A protein surface that mixes charged, polar and greasy side chains sets an antibody an awkward problem. Covering nonpolar groups releases water and is generally favorable, but covering a charge is costly unless a partner replaces the water it loses. Our target, an HPt domain-containing protein from Persicobacter, presented just such a mixture on a largely helical face.

The target sequence was: MSKLTDLTYLKSVCDGDSSFMTEMIETFLQGTPEIIDQLKVACKNQNWAEVGAVAHKVKPSITFMGIESMKDLILDIEHSGKDARNVEKLLGKIEEFENGCEMAYQELRETIAEINA

The binder was an antibody Fv, with heavy (HC) and light (LC) chain variable domains, and it began as: VH: EVQLQESGPSLVKPSQTLSLTCSVTGDKHPFSLNSWIRKFPGNKLEYMGYIDFLGNTYYHPSLKSRISITRDTSKNQYYLQLNSVTTEDTATYYCARGLLTYWGQGTSVTVSS VL: DIVLTQSPATLSVTPGDSVSLSCRASQSIEHYLHWYQQKSHESPRLLIKYTSSLESGIPSRFSGSGSGTDFTLSINSVETEDFGMYFCQQSYNNPRTFGGGTKLEIK

A model of the two together, with the target as the first chain:
Amino acid sequence: MSKLTDLTYLKSVCDGDSSFMTEMIETFLQGTPEIIDQLKVACKNQNWAEVGAVAHKVKPSITFMGIESMKDLILDIEHSGKDARNVEKLLGKIEEFENGCEMAYQELRETIAEINA
Amino acid sequence: EVQLQESGPSLVKPSQTLSLTCSVTGDKHPFSLNSWIRKFPGNKLEYMGYIDFLGNTYYHPSLKSRISITRDTSKNQYYLQLNSVTTEDTATYYCARGLLTYWGQGTSVTVSS
Amino acid sequence: DIVLTQSPATLSVTPGDSVSLSCRASQSIEHYLHWYQQKSHESPRLLIKYTSSLESGIPSRFSGSGSGTDFTLSINSVETEDFGMYFCQQSYNNPRTFGGGTKLEIK
Repeated sequence: MSKLTDLTYLKSVCDGDSSFMTEMIETFLQGTPEIIDQLKVACKNQNWAEVGAVAHKVKPSITFMGIESMKDLILDIEHSGKDARNVEKLLGKIEEFENGCEMAYQELRETIAEINA
Repeated sequence: EVQLQESGPSLVKPSQTLSLTCSVTGDKHPFSLNSWIRKFPGNKLEYMGYIDFLGNTYYHPSLKSRISITRDTSKNQYYLQLNSVTTEDTATYYCARGLLTYWGQGTSVTVSS
Repeated sequence: DIVLTQSPATLSVTPGDSVSLSCRASQSIEHYLHWYQQKSHESPRLLIKYTSSLESGIPSRFSGSGSGTDFTLSINSVETEDFGMYFCQQSYNNPRTFGGGTKLEIK
């Protein structure tokens, strides 16, 4: 049983509209890999401000998907970028965030399959 | 009933910017996606990109350097801007909402001198 | 990009015939395959979402099946209103892509 995502909030926002819930999940699945790639590119180019800005942009999606295990990590990535602090570890944190999201993707795809079964 | 209507010029000169508006009425789901799709002569469809409920955008890689999708949520309007157009951008342009559930009527745009 | 290949390009039938339209993906897209109909001078209309889920208001003579890379839209007893273009579309990965279409026309 999944423990990475808590969809209670998303369900309440969607107000029982399963088509809309599917749309929000699909948006996360499709968009988040692009955002993570932007984080990695910005980090490798030592563009710390961009790392912070991109991390800030993805945070609401983590909240909507209820991925509590990744919430502190994305906040840490955001502040590390904005403050240019602890940047030598930043790529590793981004990769840890990527791995956590990839596990969440599998769980969310199962949820979409269940909604549409 | 969700209804979408595209508006904008039907003729644009090469190198100019194409600007289109999608007006949405009857929307029950303020958190829905708005997408832009175009249909080329010969019936080829291309998904151009979207703007989500947070304002985050996705753009097709081939268009990324010259496309912009924006919105005005107070007017429930969504905008496509495509810079530096060529005759290869001649197409019918559609806006769509949700999982491409609701489509506008489409607007035909010709890029020609 | 995930390429969707639709076949046949044109299908000529008589009203009352039953037909199947094929969509093949260049890689697995699991069940993230959707079908649209576009009649002359109209916008595309969603028929089937997620391989087999019939959209509200679509006649039950339409059905979808498949998984992974091979998908089929079936029309049981074609009616005159069914002639037009049919497109498949995948939402598994960005960029979202469409198939090249199948034209269903009267024989």

Every structure, and every gain, loss or tie described here, came from computation rather than measurement. Numbering runs sequentially along each chain. Binder residues carry an HC or LC label, and unlabeled residues belong to the target.

The first mutant had phenylalanine in place of both HC Tyr58, in CDR-H2, and LC Tyr32, in CDR-L1. It was a far better predicted binder than the start and became the best design so far. The starting antibody had no reliable placement on the target, whereas now HC Phe58 lay against Glu34, and LC Phe32 against Arg109 and Ile112. Removing a hydroxyl may make a ring easier to bury, although the credit could not be divided between the two mutations.

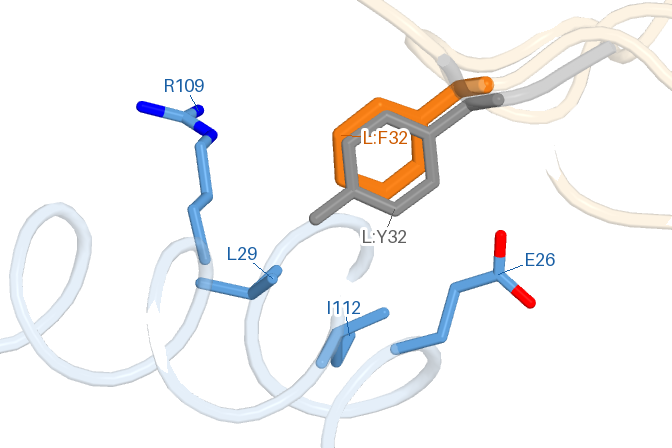
Phenylalanine in place of LC Tyr32 near Glu26, Leu29, Arg109 and Ile112, with the old side chain gray, the new one orange and target residues blue, as in all the close-ups. Here and below, any dashes link polar atoms that lie close in one sampled model; the description keeps to bonds found in a majority of the models.

The next mutant combined arginine in place of HC Gly98, proline in place of HC Leu99, leucine in place of LC Tyr50 and aspartate in place of LC Asn94. It was predicted to destabilize the complex severely and was discarded. No convincing binding arrangement remained. Beforehand, LC Tyr50 in CDR-L2 had packed on Thr22, Ile112 and Asn116 while hydrogen bonding to Glu26, a bond leucine cannot make. HC Leu99 in CDR-H3 had covered Thr22 and Glu23, and the other two residues had only brushed the target. Any of the four could have contributed.

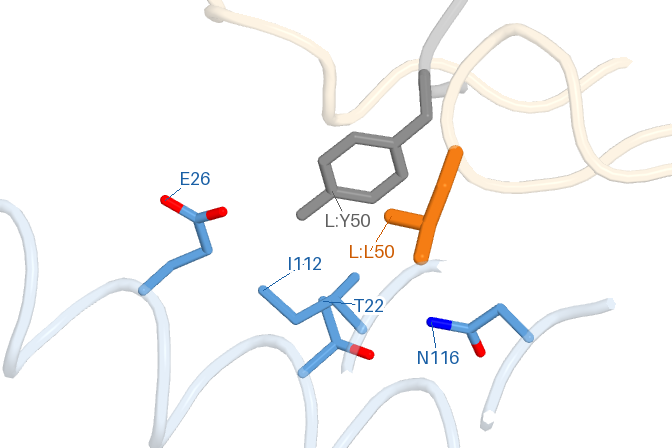
Leucine in place of LC Tyr50, with Thr22, Glu26, Ile112 and Asn116.

Then came tyrosine in place of both HC Leu99 and LC Lys49, histidine in place of LC Tyr50, and serine in place of LC Tyr92. This was a much poorer predicted binder, and it was dropped. Again the antibody could not be placed with confidence. LC Lys49 and LC Tyr92 had made only glancing contacts, so suspicion fell on the more engaged positions, perhaps because histidine lacks the reach of LC Tyr50. No mutation was isolated, however.

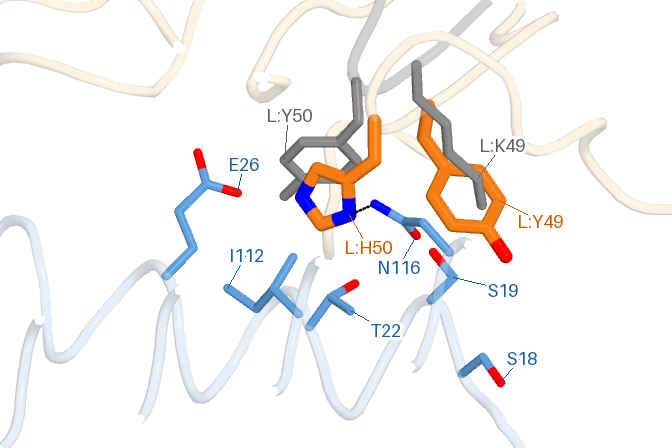
Histidine in place of LC Tyr50 and tyrosine in place of LC Lys49, with Ser19, Thr22, Glu26, Ile112 and Asn116.

Proline in place of HC Leu33, in CDR-H1, was predicted to stabilize the complex, and this mutant became the best design so far. Leucine had packed on Glu23 and made a backbone hydrogen bond to it. Proline, which has no backbone NH, kept only the packing, while HC Phe58 gained contact with Gly31. A stiffer loop may have more than repaid the lost bond.

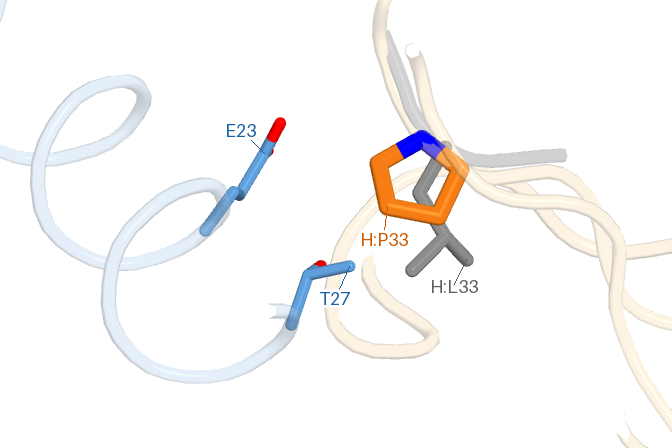
Proline in place of HC Leu33, with Glu23 and Thr27.

With serine in place of HC Leu54, in CDR-H2, the mutant was a far poorer predicted binder and was set aside. Packing on Pro60 gave way to a hydrogen bond with Ser61. Elsewhere, HC Phe31 reached Val13 and Phe64, and HC Asn56 met Ile35, but LC His31 left Ala113, LC Phe32 left Arg109, and LC Arg96 lost its salt bridge to Glu26. The pattern suggested that, in this background, the antibody had shifted at the light chain's expense.

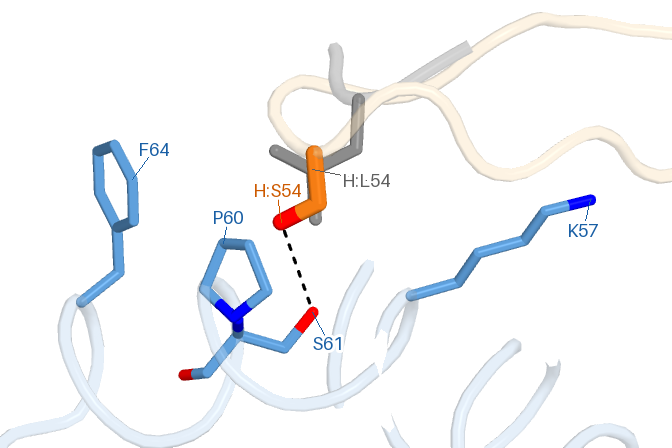
Serine in place of HC Leu54, with Lys57, Pro60, Ser61 and Phe64.

Another mutant carried leucine in place of HC Ser32, asparagine in place of HC Gly98, glutamate in place of LC Phe32 and glutamine in place of LC Asn94. The predicted destabilization was large, so none was kept. The model offered no dependable complex. HC Ser32 had hydrogen bonded to Glu23, which HC Gly98 just grazed, and LC Asn94 had bonded to the backbone of Gln30. LC Phe32 had rested on Glu26, Leu29, Arg109 and Ile112. A carboxylate there, beside an acid and nonpolar groups, was one plausible culprit among several.

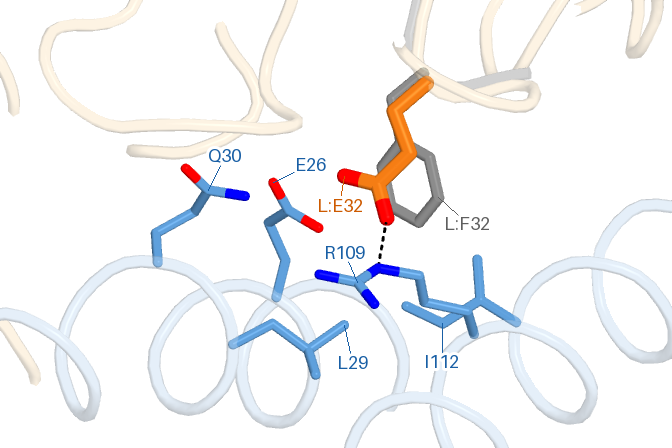
Glutamate in place of LC Phe32, with Glu26, Leu29, Gln30, Arg109 and Ile112.

Alanine in place of HC Leu54, together with tyrosine in place of HC Phe58, gave a much poorer predicted binder, which was also discarded. Alanine still touched Pro60, but tyrosine kept only Gly31 of the patch that phenylalanine had covered, giving up Glu34 and Ile35. The hydroxyl may have fitted badly. Yet HC Phe31 again reached Val13 and the LC Arg96 salt bridge again broke, so shortening HC Leu54 might also have been responsible.

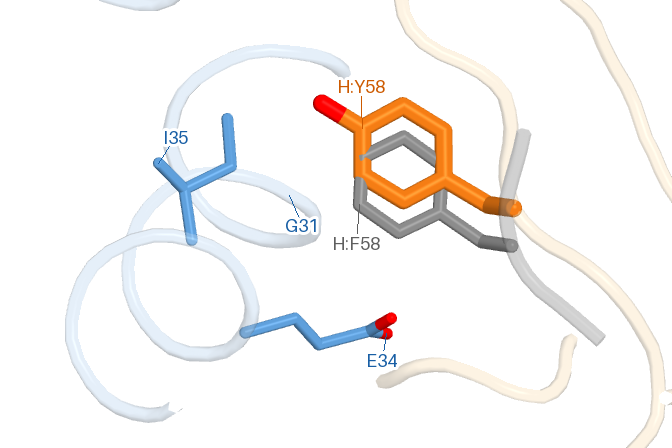
Tyrosine in place of HC Phe58, with Gly31, Glu34 and Ile35.

Leucine in place of HC Phe31, in CDR-H1, left the predicted stability essentially unchanged and was not adopted. Neither side chain held a persistent contact with the target, so there was apparently little to gain or lose.

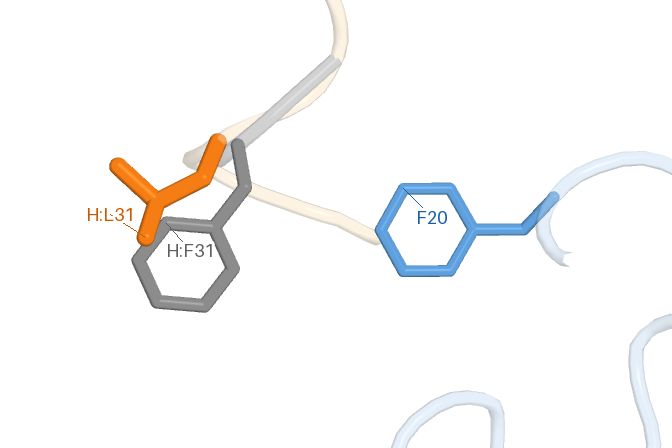
Leucine in place of HC Phe31, with Phe20.

A mutant with phenylalanine in place of LC Tyr92, in CDR-L3, was neither a better nor a poorer predicted binder, and the best design so far stood. Tyrosine had skimmed Gln30 and Arg109, while phenylalanine packed on Arg109 and made a backbone hydrogen bond to Gln30. The closer contacts brought no evident benefit.

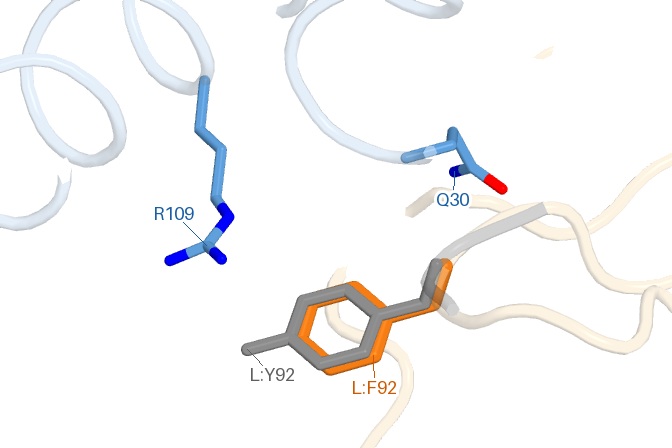
Phenylalanine in place of LC Tyr92, with Gln30 and Arg109.

Glutamine in place of HC Phe53 and lysine in place of HC Phe58, both in CDR-H2, were together predicted to destabilize the complex and were rejected. Glutamine kept Met24 and hydrogen bonded to Thr27, but lost Phe64. Lysine traded packing on Gly31, Glu34 and Ile35 for a salt bridge to Glu34. HC Leu99 and LC Lys49 also gained hydrogen bonds. These polar links, which must compete with water, seemingly could not replace the surface buried by the rings.

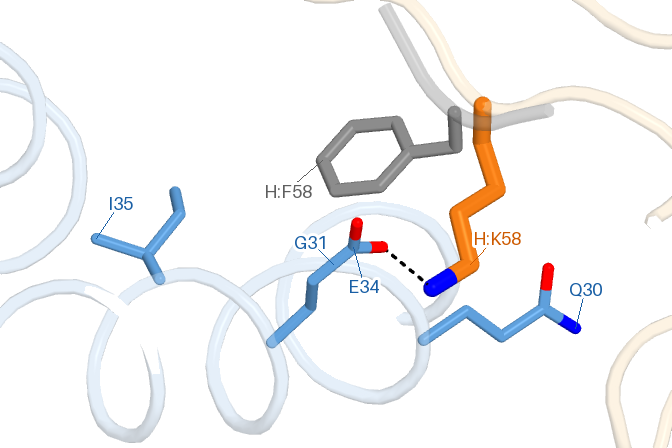
Lysine in place of HC Phe58, with Gln30, Gly31, Glu34 and Ile35.

The following mutant had leucine in place of HC Phe31, isoleucine in place of HC Asp52, phenylalanine in place of HC Asn56 and phenylalanine in place of LC Tyr92. It was a better predicted binder, and all four mutations entered the best design so far. HC Leu31 now packed on Met24 and Phe64. HC Ile52 touched Thr27 as aspartate had, but without a charge to desolvate. Where asparagine had barely reached Ile35 and Lys57, HC Phe56 packed on both and on Val54. LC Phe92 made its backbone bond to Gln30, and LC Lys49 bonded to Ser19. Since the mutations at HC 31 and LC 92 had been neutral alone, the gain probably came from the new nonpolar surface in CDR-H2, or from the combination.

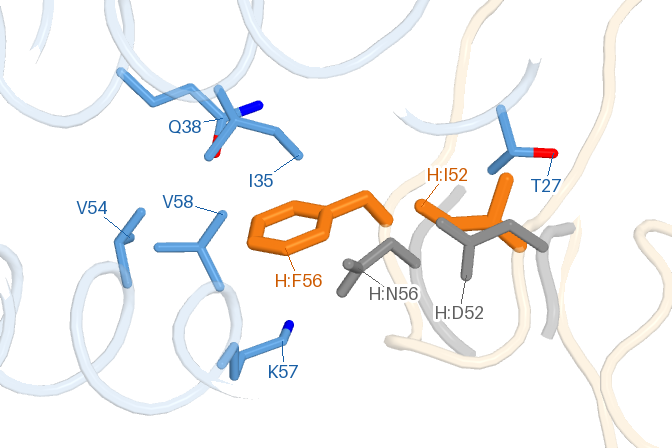
Phenylalanine in place of HC Asn56 and isoleucine in place of HC Asp52, with Thr27, Ile35, Val54, Lys57 and Val58.

Asparagine in place of HC Ser32, in CDR-H1, was predicted to destabilize the complex greatly, and serine stayed. Serine had hydrogen bonded to Glu23, and with asparagine no trustworthy arrangement emerged at all. Asparagine can also donate hydrogen bonds, so the likely problem was size or geometry, which would fit the earlier mutant with leucine here too.

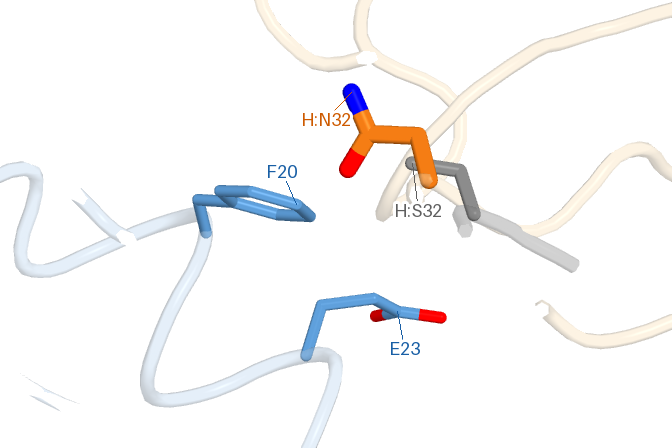
Asparagine in place of HC Ser32, with Phe20 and Glu23.

Next were leucine in place of HC Pro33, threonine in place of HC Phe53, phenylalanine in place of HC Leu99 and serine in place of LC Arg96. The result was a far poorer predicted binder and went no further. HC Phe99 added Gln30 to the contacts with Glu23 and Glu26, but HC Leu33 left Glu23 and only grazed Thr27. HC Thr53 lost Met24 and Phe64, and LC Ser96 could not replace the salt bridge to Glu26. HC His29 also let go of Asp17, and HC Leu54 of Pro60. The damage was too widespread to assign to one mutation.

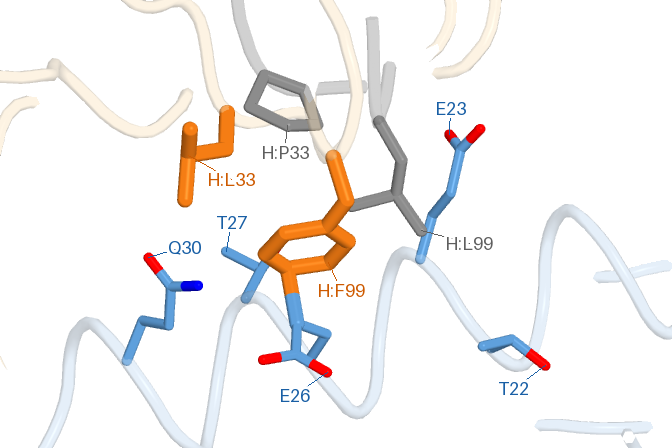
Phenylalanine in place of HC Leu99 and leucine in place of HC Pro33, with Thr22, Glu23, Glu26, Thr27 and Gln30.

Aspartate in place of LC Glu30, in CDR-L1, made no real difference to predicted stability and was not retained. The shorter acid lost the salt bridge to Arg109, while HC Lys28 gained one with Asp17 and LC Phe32 packed on Leu29. Either these changes balanced or the original bridge was worth little.

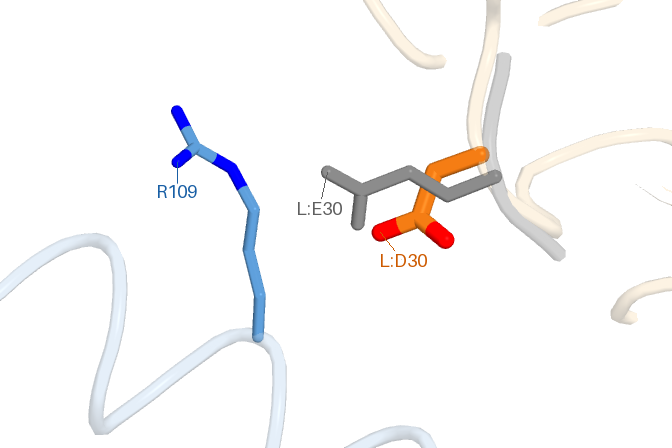
Aspartate in place of LC Glu30, with Arg109.

Tyrosine in place of the framework residue LC Lys49, now on its own, made a poorer predicted binder, so lysine remained. A hydrogen bond to Ser19 became a packing contact. Although HC Lys28 paired with Asp17 and LC Ser53 bonded to Asn116, LC Tyr50 lost Thr22, LC Phe32 lost Arg109 and HC Leu99 lost Glu26. The bulky ring may have nudged its neighbors off the target.

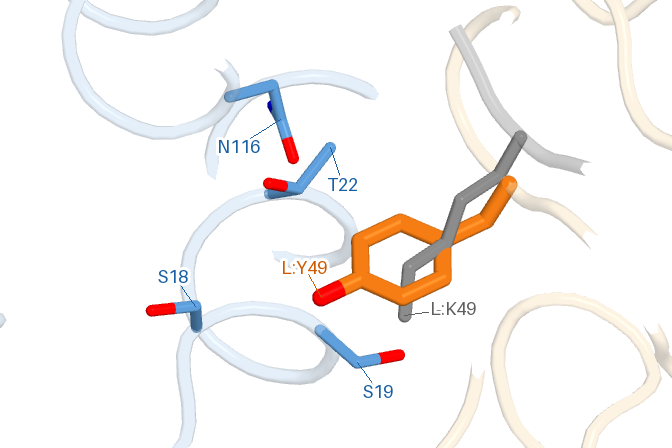
Tyrosine in place of LC Lys49, with Ser18, Ser19, Thr22 and Asn116.

Phenylalanine in place of HC Leu99, this time alone, was predicted to leave the complex about as stable as before and was not taken up. The ring kept Glu23 and Glu26 and added Thr27, with new contacts also at HC Lys28 and LC Phe32. This tolerance suggested that the other mutations had driven the loss when it appeared in combination.

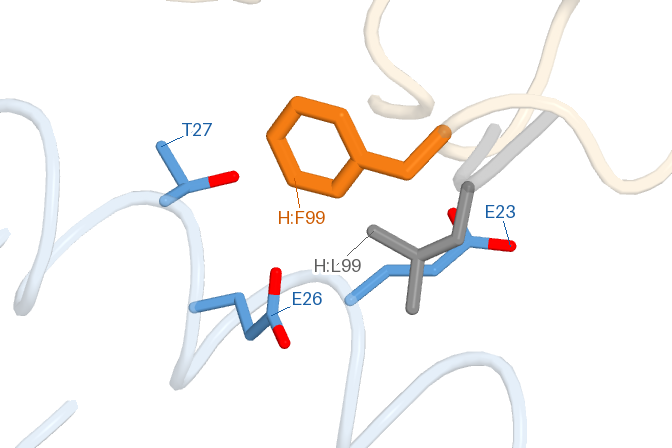
Phenylalanine in place of HC Leu99, with Glu23, Glu26 and Thr27.

With phenylalanine in place of LC Asn93, in CDR-L3, we had an equally good predicted binder, and the best design so far was unchanged. Both side chains merely brushed Gln30, so the ring probably found little to bury. Extra packing by HC Leu99, LC Phe32 and LC Phe92 did not tip the balance.

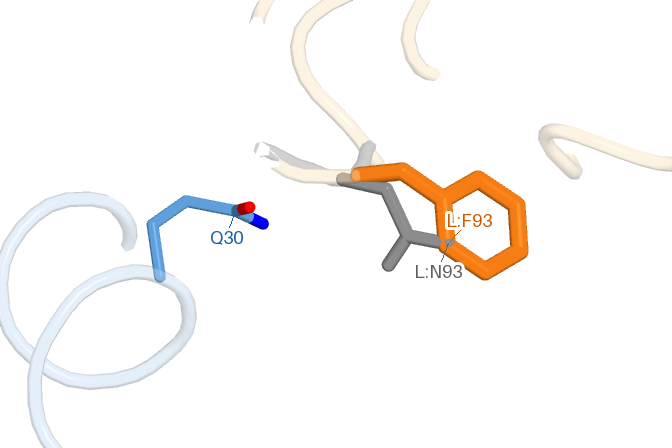
Phenylalanine in place of LC Asn93, with Gln30.

Serine in place of HC Leu54 was then tried in the current background. It was predicted to stabilize the complex and was kept. Leucine had packed on Pro60, whereas serine only grazed Lys57, so the contacts did not explain the gain. The same mutation had been strongly unfavorable before HC Leu31, HC Ile52, HC Phe56 and LC Phe92 arrived. Perhaps the remodeled loops now held the antibody in position without the leucine.

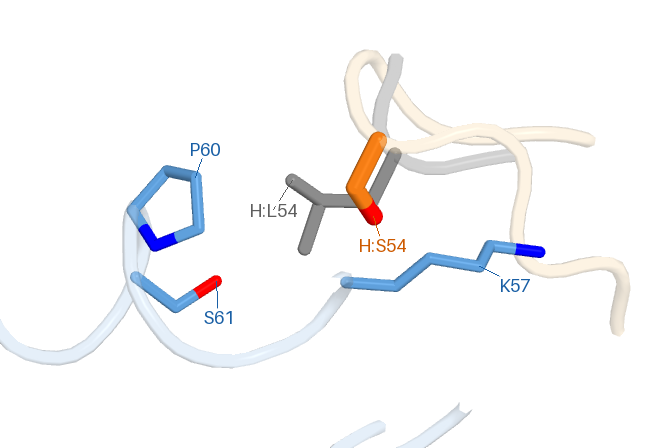
Serine in place of HC Leu54, with Lys57, Pro60 and Ser61.

That mutant was the best overall, a far better predicted binder than the start, with a confidently modelled interface. It carried HC Leu31, Pro33, Ile52, Ser54, Phe56 and Phe58, along with LC Phe32 and Phe92.

Its sequence was: VH: EVQLQESGPSLVKPSQTLSLTCSVTGDKHPLSPNSWIRKFPGNKLEYMGYIIFSGFTFYHPSLKSRISITRDTSKNQYYLQLNSVTTEDTATYYCARGLLTYWGQGTSVTVSS VL: DIVLTQSPATLSVTPGDSVSLSCRASQSIEHFLHWYQQKSHESPRLLIKYTSSLESGIPSRFSGSGSGTDFTLSINSVETEDFGMYFCQQSFNNPRTFGGGTKLEIK

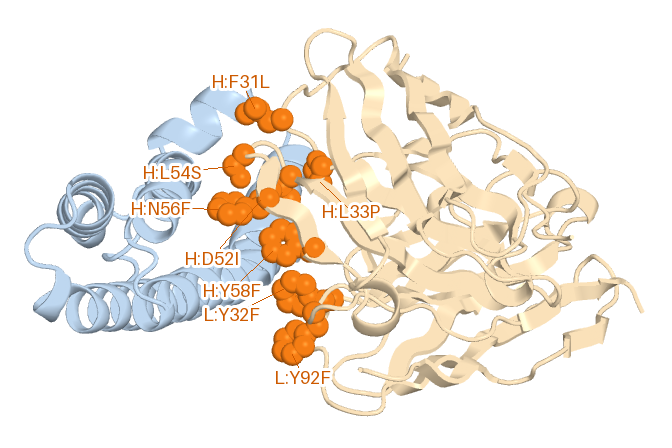
The whole final complex, with the target pale blue, the binder pale orange and side chains that differ from the start as orange spheres.

What, then, did this target want? The predictions favored nonpolar side chains across much of the heavy chain's footprint: HC Leu31 and HC Phe53 on Met24 and Phe64, HC Ile52 on Thr27, HC Phe56 on Ile35, Val54, Lys57 and Val58, and HC Phe58 on Gly31, Glu34 and Ile35. On the light chain, they favored aromatic rings against Ile112, from LC Phe32 and LC Tyr50, though many of these preferences were seen only in combination.

The target's acids were best served by well-placed polar partners. Glu23 took the small hydroxyl of HC Ser32, with HC Pro33 and leucine or phenylalanine at HC 99 packed alongside. Glu26 took LC Arg96, LC Tyr50 and LC Ser91, while Asp17 met HC Lys28 and HC His29, and LC Asn94 bonded to Gln30 and Glu34.

The predictions argued against enlarging HC Ser32, putting tyrosine at LC 49, or trading the interface's aromatic rings for polar or charged side chains, even for a new salt bridge. They were largely indifferent to the mutations tried at LC 30, LC 92 and LC 93. And they favored serine at HC 54 only once its surroundings had changed, so a mutation rejected in one background deserved another look in the next.